# Side-chain swaps in a nanobody designed against the toxin RelE

The surface covered by the binder comprised a helix near the target's C-terminus, a helical stretch near its N-terminus, and a strand and connecting segment that lie between them in sequence. The target was the addiction module toxin RelE from Gammaproteobacteria, and the binder was a nanobody (VHH).

Target sequence: MSHAIEFIETPTFTRQIQAIATDDELKELQRTLIAQPDKGDLIQGTGGLRKIRMALGNQGKSGGARVIYFLATAERIYLILAYPKSVKDSLTPAEKAALKTLTHQLKGEVSK

Starting nanobody: QVQLVESGGGLVQAGASLRLSCAASGSLKGLLILGMGWYRQAPGKQRELVAAIASLTDKTNYADSVKGRFTISRDRAKNMVYLQMNSLKPEDTAVYYCNFRYFEGITLKESWGQGTQVTVSS

This is the structural model for those sequences.
């Protein structure tokens, strides 16, 4: 039996993803992450957050969407933020540092 | 944008208790709130963290000087954050500020209240 991954959405991710993607597009991202949980690039300075590009249909914003996530364990992924790539190219050092405090909290939760 | 209003300060004797409240208002929908906290600033000193509560996990942390005496808590439904202050000491005298850190969209933001005075007489 394939091992399931628990996807935990922040309330912010839930609102963001509903504004930019279909349920089928989100499910396809989830299938991608189930097959390869570490596929997204590590974001330096965030304590382990990753970014992955999410394909959008022809009606989506140019260049697809960026999803920020945390691979907490082999079986648990936190979906943190989702936004069109056209809105923001990269996180600032201050934003990365703030998100690092979040990942520290999540690491503490999963390590016990 | 998040607006914060503190209340509950006052003048008390050493050993007394106070409960500070912080009411958050404004558009909170779609915000990634990272954490909420209480800071204090005494005359001639820098503002220092007193207590913080993580938004996603409710994990708390405290300055060493207040551990065991102060408790931070929150009410998610009312968007309230509280600081219960027991066994107050004159060195706790300060203006106490509520602080929220959050993402609005993908922009990091920080909101502060105007502060509430706590004065502890000997």
């Amino acid at each position: 039996m394939s091992h399931a991954i628990e996807f935990i959405e922040t309330p912010t991710f839930t609102r963001q993803i509903q504004a930019i993607a279909t349920d089928d597009e989100l499910k396809e991202l989830q299938r991608t992450l189930i097959a390869q949980p570490d596929k997204g690039d590590l974001i330096q300075g965030t304590g382990g957050l990753r970014k992955i590009r999410m394909a959008l249909g022809n009606q989506g914003k140019s260049g697809g969407a960026r999803v920020i996530y945390f691979l907490a364990t082999a079986e648990r992924i936190y979906l943190i933020l989702a936004y069109p790539k056209s809105v923001k190219d990269s996180l600032t050092p201050a934003e990365k540092a703030a998100l690092k405090t979040l990942t520290h909290q999540l690491k503490g939760e999963v390590s016990k | 944008q998040v607006q914060l209003v503190e209340s509950g300060g006052g003048l008390v004797q050493a050993g007394a208790s106070l409960r500070l409240s912080c009411a958050a208002s404004g558009s909170l929908k779609g915000l990634l709130i990272l954490g909420m906290g209480w800071y204090r600033q005494a005359p001639g000193k820098q503002r220092e963290l007193v207590a913080a509560i993580a938004s996603l996990t409710d994990k708390t942390n405290y300055a060493d000087s207040v551990k065991g005496r102060f408790t931070i808590s929150r009410d998610r439904a009312k968007n309230m954050v509280y600081l219960q202050m027991n066994s107050l000491k004159p060195e706790d005298t300060a203006v106490y500020y509520c602080n929220f850190r959050y993402f609005e969209g993908i922009t990091l933001k920080e909101s502060w209240g105007q502060g509430t005075q706590v004065t502890v007489s000997s």

All structures and effects on binding described here were predicted by computation, and none was measured. Residues were numbered sequentially along each chain, without an antibody numbering scheme. The starting nanobody, which could not be placed reliably on RelE, served as the first running best.

## Gly105Ala and Ile106Leu

The CDR3 swaps Gly105Ala and Ile106Leu were together predicted to be deleterious. One added a methyl group and the other moved a side-chain branch away from the backbone. Neither the mutant nor its parent had a dependable binding mode, so contacts could not explain the difference. The starting design was retained.

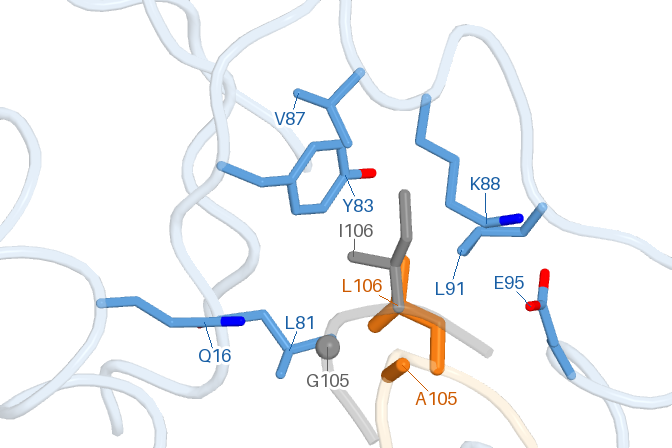
Gly105Ala and Ile106Leu near target Gln16, Tyr83 and Lys88, with old side chains in gray, new ones in orange and target residues in blue. These views use one predicted model apiece and draw its polar contacts as dashes; only those that persist from model to model count as bonds in the text.

## Ser55Gly and Ile106Val

Combining Ser55Gly in CDR2 with Ile106Val in CDR3 was computed to be favorable, and this mutant became the running best. A credible pose emerged, with Val106 resting against target Tyr83 and Lys88 and making a backbone hydrogen bond to the lysine. Gly55 only grazed target Gln105. Smaller residues may have let the loops settle, although neither swap was tested alone.

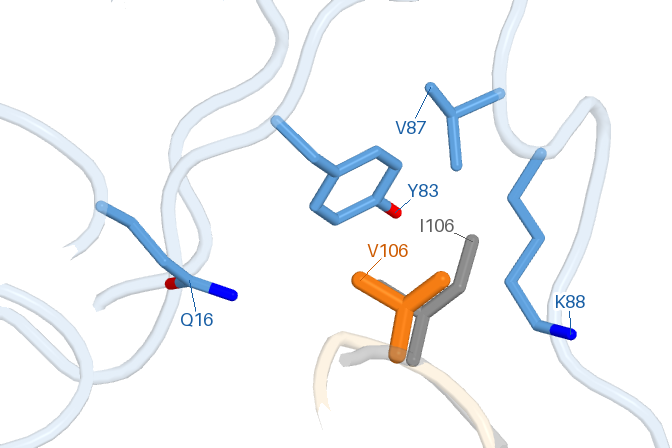
Ile106Val beside target Tyr83, Val87 and Lys88.

## Gly30Ser and Thr57Asn

Gly30Ser in CDR1 and Thr57Asn in CDR2 were jointly predicted to be beneficial, and both were carried forward. Ser30 kept the backbone hydrogen bond to target Thr12 and added packing against target Arg15. Asn57, like the threonine, lay against target Gln105 and Glu109.

Target Gln105 also gained a backbone hydrogen bond from binder Gly55 and packing from binder Leu56, while binder Leu108 lost its backbone bond to target Glu95. A closer fit of either CDR1 or CDR2 could have accounted for the gain.

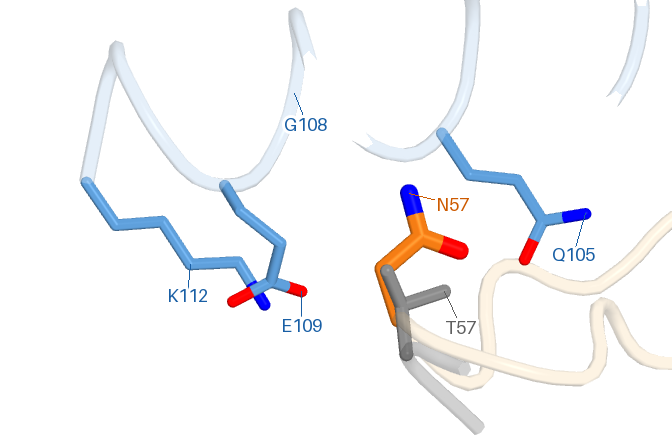
Thr57Asn beside target Gln105 and Glu109.

## Gly105Leu

The CDR3 swap Gly105Leu was predicted to be neutral and was not kept. The glycine had lightly brushed target Gln16 and Leu81, whereas the leucine formed a backbone hydrogen bond to Gln16. Binder Leu32 also reached target Leu81, and binder Leu108 regained its bond to target Glu95. These added contacts brought no net computed benefit.

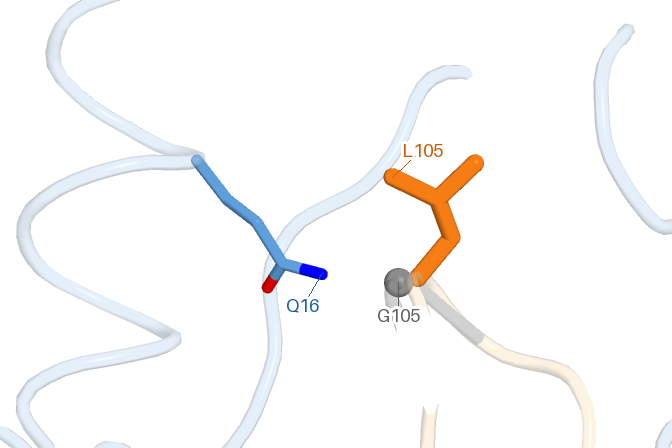
Gly105Leu next to target Gln16.

## Leu32Gln and Arg101Pro

The mutant carrying Leu32Gln in CDR1 and Arg101Pro in CDR3 was computed to be strongly unfavorable relative to the running best. It could no longer be positioned with confidence. Leu32 had packed against target Thr10 and Leu102, with a backbone hydrogen bond to Thr12, while Arg101 had scarcely reached target Ala98. A polar amide may have suited the leucine's site poorly, or proline may have distorted CDR3.

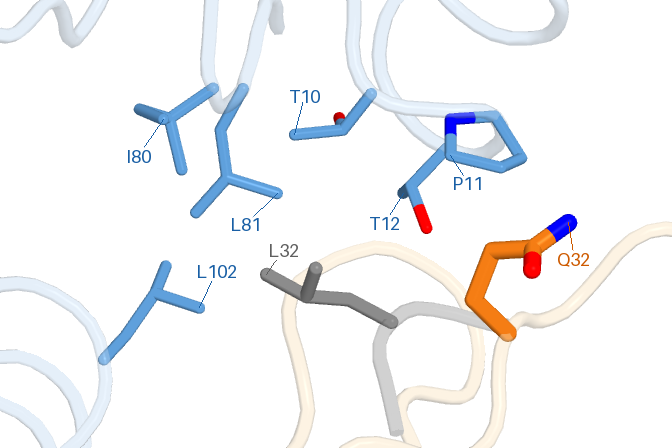
Leu32Gln, superimposed on the earlier design's pose, near target Thr10, Thr12 and Leu102.

## Leu108Thr

On its own, Leu108Thr in CDR3 was predicted to be deleterious. Leucine had spanned target Ala94, Glu95 and Ala98, but threonine did not reach Ala94. Binder Phe103 also lost its packing against target Glu95, and a new backbone hydrogen bond from binder Lys29 to target Arg15 did not compensate. The alanine-bearing helix face probably needed a longer nonpolar side chain to cover it.

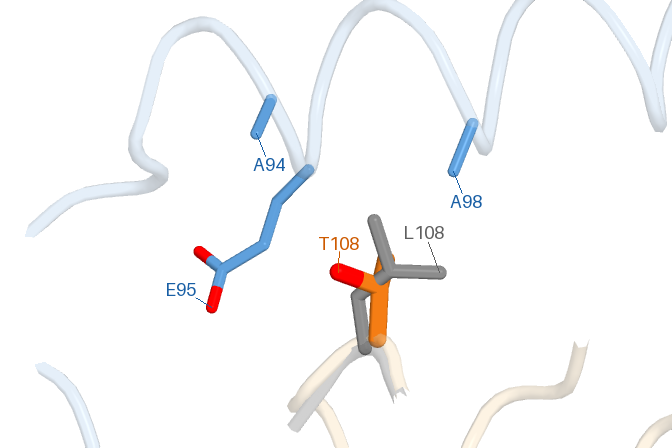
Leu108Thr facing target Ala94, Glu95 and Ala98.

## Leu34Phe and Ala54Tyr

Introducing Leu34Phe in CDR1 with Ala54Tyr in CDR2 was computed to be highly unfavorable, and no reliable pose remained. Leu34 had contacted target Ala98 and Leu102 and made a backbone hydrogen bond to target Gln105, against which binder Ala54 also rested. There may have been too little room along the helix for one or both aromatic rings.

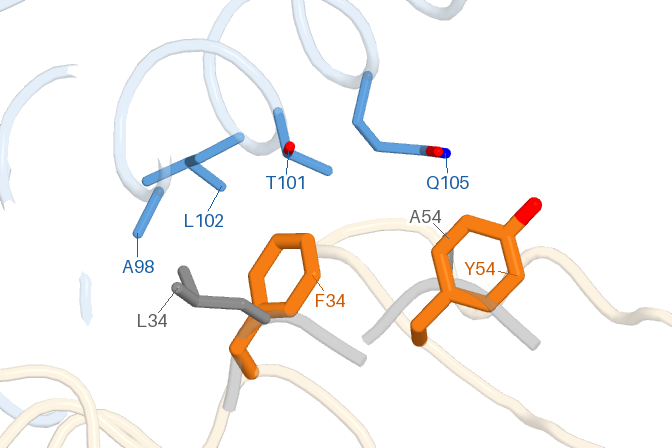
Leu34Phe and Ala54Tyr with target Ala98, Leu102 and Gln105.

## Phe103Tyr

Phe103Tyr in CDR3 was predicted to be strongly deleterious. The phenylalanine had nestled against target Glu95, Ala98 and Leu99. Tyrosine hydrogen-bonded to the backbone of Glu95 but gave up Ala98. Binder Leu31 also lost its backbone bond to target Thr12, and binder Leu108 left target Ala94. Accommodating the hydroxyl apparently shifted the ring and its neighbors at a cost greater than the new bond repaid.

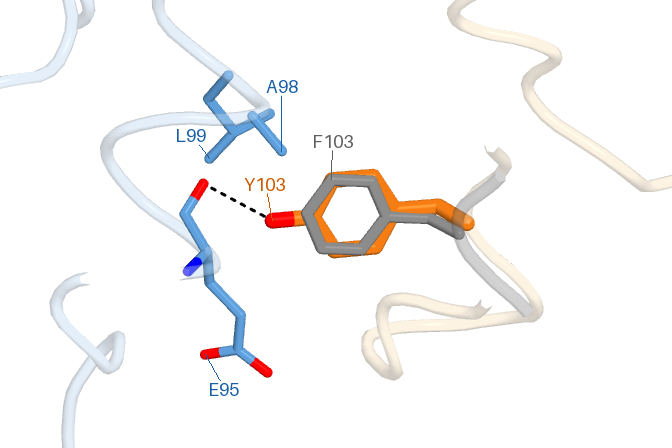
Phe103Tyr against target Glu95, Ala98 and Leu99.

## Asn57Tyr and Val106Lys

Together, Asn57Tyr and Val106Lys were computed to be very unfavorable, leaving the nanobody's placement uncertain. Asn57 had lain against target Gln105 and Glu109, and Val106 against target Tyr83 and Lys88. A positive charge beside Lys88 was a plausible cause, as was the bulkier residue in CDR2.

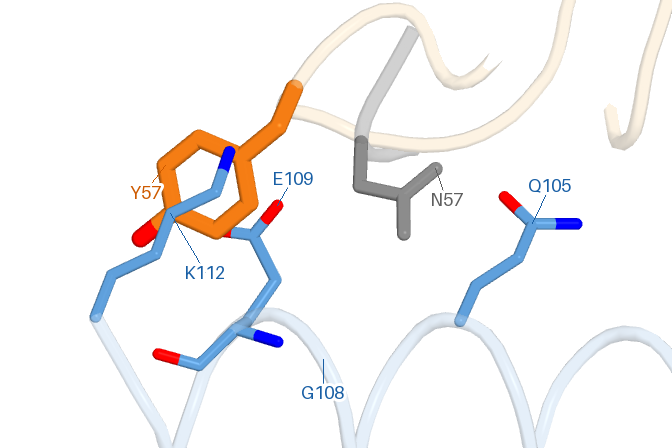
Asn57Tyr, overlaid on the earlier design's pose, near target Gln105 and Glu109.

## Ala54Thr and Phe103Leu

The pairing of Ala54Thr with Phe103Leu was predicted to be severely deleterious. Thr54 preserved the alanine's contact with target Gln105, but Leu103 held only target Leu99, losing Glu95 and Ala98. This suggested that leucine could not cover the helix as the flat ring had, though the threonine may also have contributed.

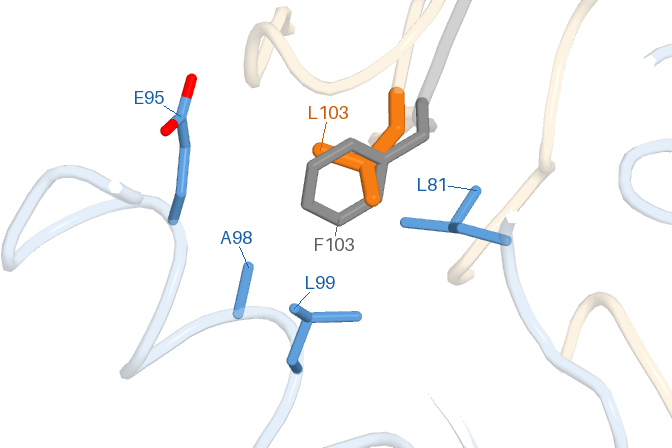
Phe103Leu among target Leu81, Glu95, Ala98 and Leu99.

## Gly55Ser and Phe103Asp

Gly55Ser with Phe103Asp was computed to be strongly unfavorable, and the nanobody adopted a different pose. The backbone hydrogen bond at binder position 55 moved from target Gln105 to Tyr78. Asp103 lay against target Pro11, away from the phenylalanine's site. A carboxylate was probably ill suited to a largely nonpolar patch bordered by target Glu95, but its effect was not isolated.

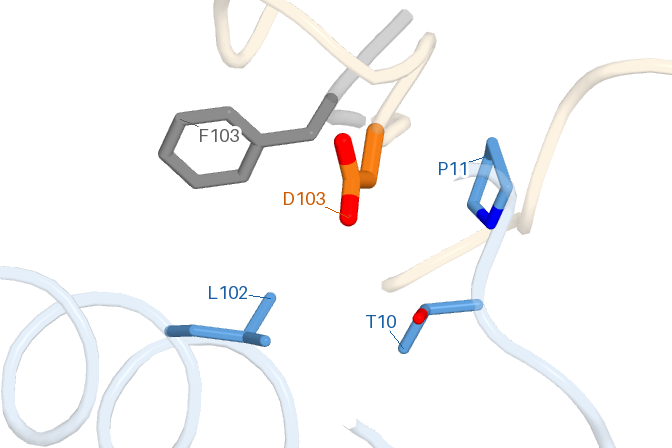
Phe103Asp, with the old binder laid onto the new pose, near target Thr10, Pro11 and Leu102.

## Leu32Phe and Leu56Tyr

The combined effect of Leu32Phe and Leu56Tyr was predicted to be neutral, and the running best stood. Phe32 still packed against target Thr10 and Leu102, with packing replacing the backbone bond at Thr12. In CDR2, Tyr56 reproduced the leucine's contacts with target Leu102, Gln105 and Leu106.

Binder Leu108 recovered its bond to target Glu95, but binder Leu31 and Gly55 lost backbone bonds and Leu34 parted from target Leu102. The rings thus seemed tolerated, with some local adjustment.

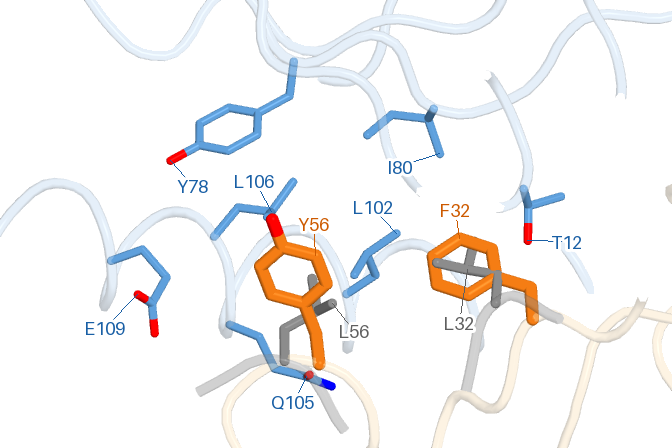
Leu32Phe and Leu56Tyr with target Thr12, Leu102, Gln105 and Leu106.

## Leu32Thr and Ala54Thr

Leu32Thr plus Ala54Thr was computed to be unfavorable. Thr32 added hydrogen bonding to target Thr12 but surrendered the packing against Thr10 and Leu102, while Thr54 stayed against target Gln105. Binder Val106 reached target Leu81, but binder Leu31, Leu34 and Phe103 lost interactions with target Thr12, Ala98 and Glu95, respectively. Polar bonds appeared a poor substitute for nonpolar bulk at position 32, although Thr54 could have shared responsibility.

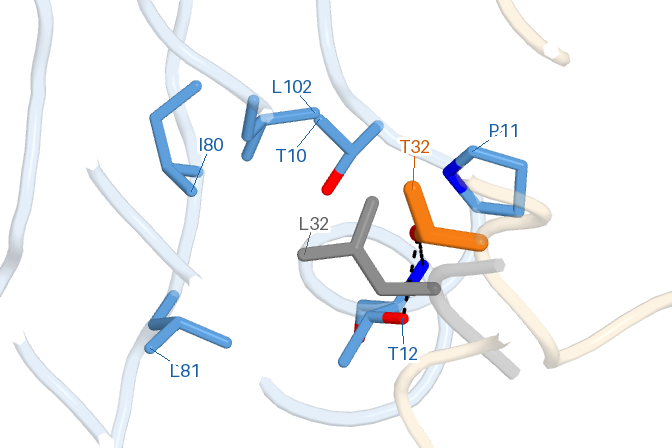
Leu32Thr beside target Thr10, Thr12 and Leu102.

## Gly55Val and Val106Thr

The mutant bearing Gly55Val and Val106Thr was predicted to be highly deleterious. Thr106 retained valine's packing against target Tyr83 and Lys88 and made a backbone hydrogen bond to the lysine. Val55, however, lost glycine's backbone bond to target Gln105 and merely skimmed that residue. Binder Leu31 lost its bond to target Thr12 as binder Leu108 regained its bond to target Glu95. The contacts pointed to a poor fit at position 55, without excluding a cost of polarity at 106.

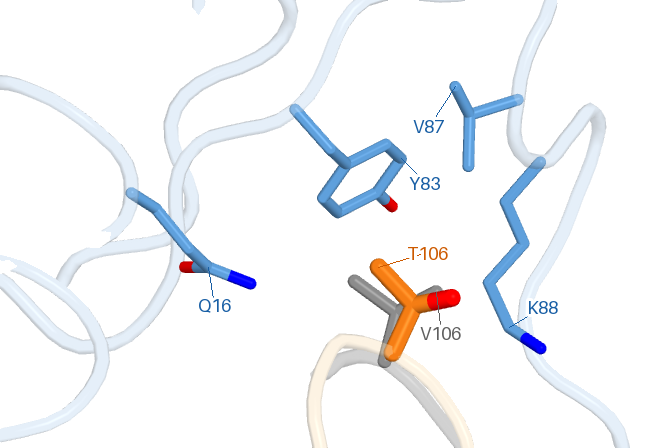
Val106Thr near target Tyr83, Val87 and Lys88.

## Leu34Ile

The single CDR1 swap Leu34Ile was computed to be favorable and entered the running best. Isoleucine kept the packing against target Leu102 and the backbone hydrogen bond to target Gln105, but no longer met Ala98. Binder Leu108 regained its backbone bond to target Glu95. That bond had also returned in neutral and deleterious mutants, so the contacts did not clearly explain the gain.

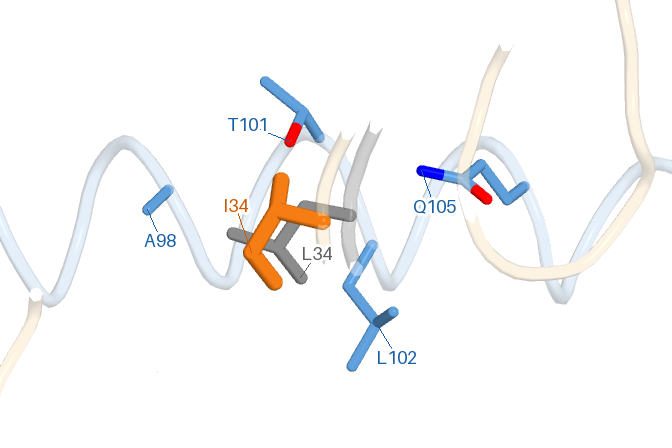
Leu34Ile facing target Ala98, Thr101, Leu102 and Gln105.

## Thr107Tyr

Thr107Tyr in CDR3 was predicted to be deleterious and was not retained. Threonine had made only marginal contact with target Lys88 and Glu95. Tyrosine packed against Lys88 and hydrogen-bonded to the backbone of target Val87, but binder Gly105 and Val106 lost their backbone bonds to target Gln16 and Lys88. The ring may have gained its contacts by displacing the adjoining loop.

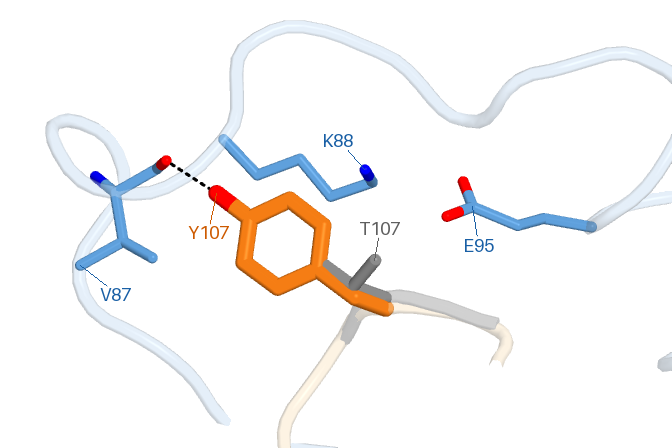
Thr107Tyr beside target Val87, Lys88 and Glu95.

## Gly30Ser, Leu34Ile, Ser55Gly, Thr57Asn and Ile106Val combined

The best design overall carried Gly30Ser, Leu34Ile, Ser55Gly, Thr57Asn and Ile106Val. It was computed to be far more favorable than the start, with moderate confidence in its predicted interface.

Final nanobody: QVQLVESGGGLVQAGASLRLSCAASGSLKSLLIIGMGWYRQAPGKQRELVAAIAGLNDKTNYADSVKGRFTISRDRAKNMVYLQMNSLKPEDTAVYYCNFRYFEGVTLKESWGQGTQVTVSS

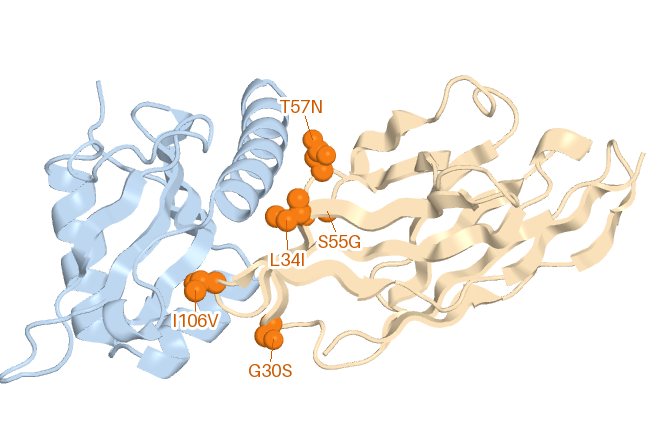
The whole final complex, with the target in pale blue, the binder in pale orange and side chains that differ from the start as orange spheres.

The predictions favored a binder that covered RelE's C-terminal helix with nonpolar side chains. Binder Phe103 and Leu108 occupied the stretch from target Ala94 to Leu99, and binder Ile34 met target Leu102. Single swaps supported each choice: phenylalanine over tyrosine, leucine over threonine and isoleucine over leucine, respectively. Large hydrophobic residues at binder positions 32 and 56 extended this surface, with leucines and aromatics faring similarly.

Paired swaps more tentatively favored glycine at binder position 55, a small residue at 54, serine at 30, asparagine at 57 and a compact valine at 106 against target Tyr83 and Lys88. Backbone hydrogen bonds tied CDR1 to target Thr12, CDR1 and CDR2 to target Gln105, and CDR3 to target Gln16, Lys88 and Glu95.

The predictions disfavored mutants with polar residues at binder positions 32, 103, 106 or 108, added bulk at 34, 54, 55, 57 or 107, or proline at 101, although many of these swaps were seen only in pairs. New hydrogen bonds generally did not help when existing packing or backbone bonds were sacrificed to form them.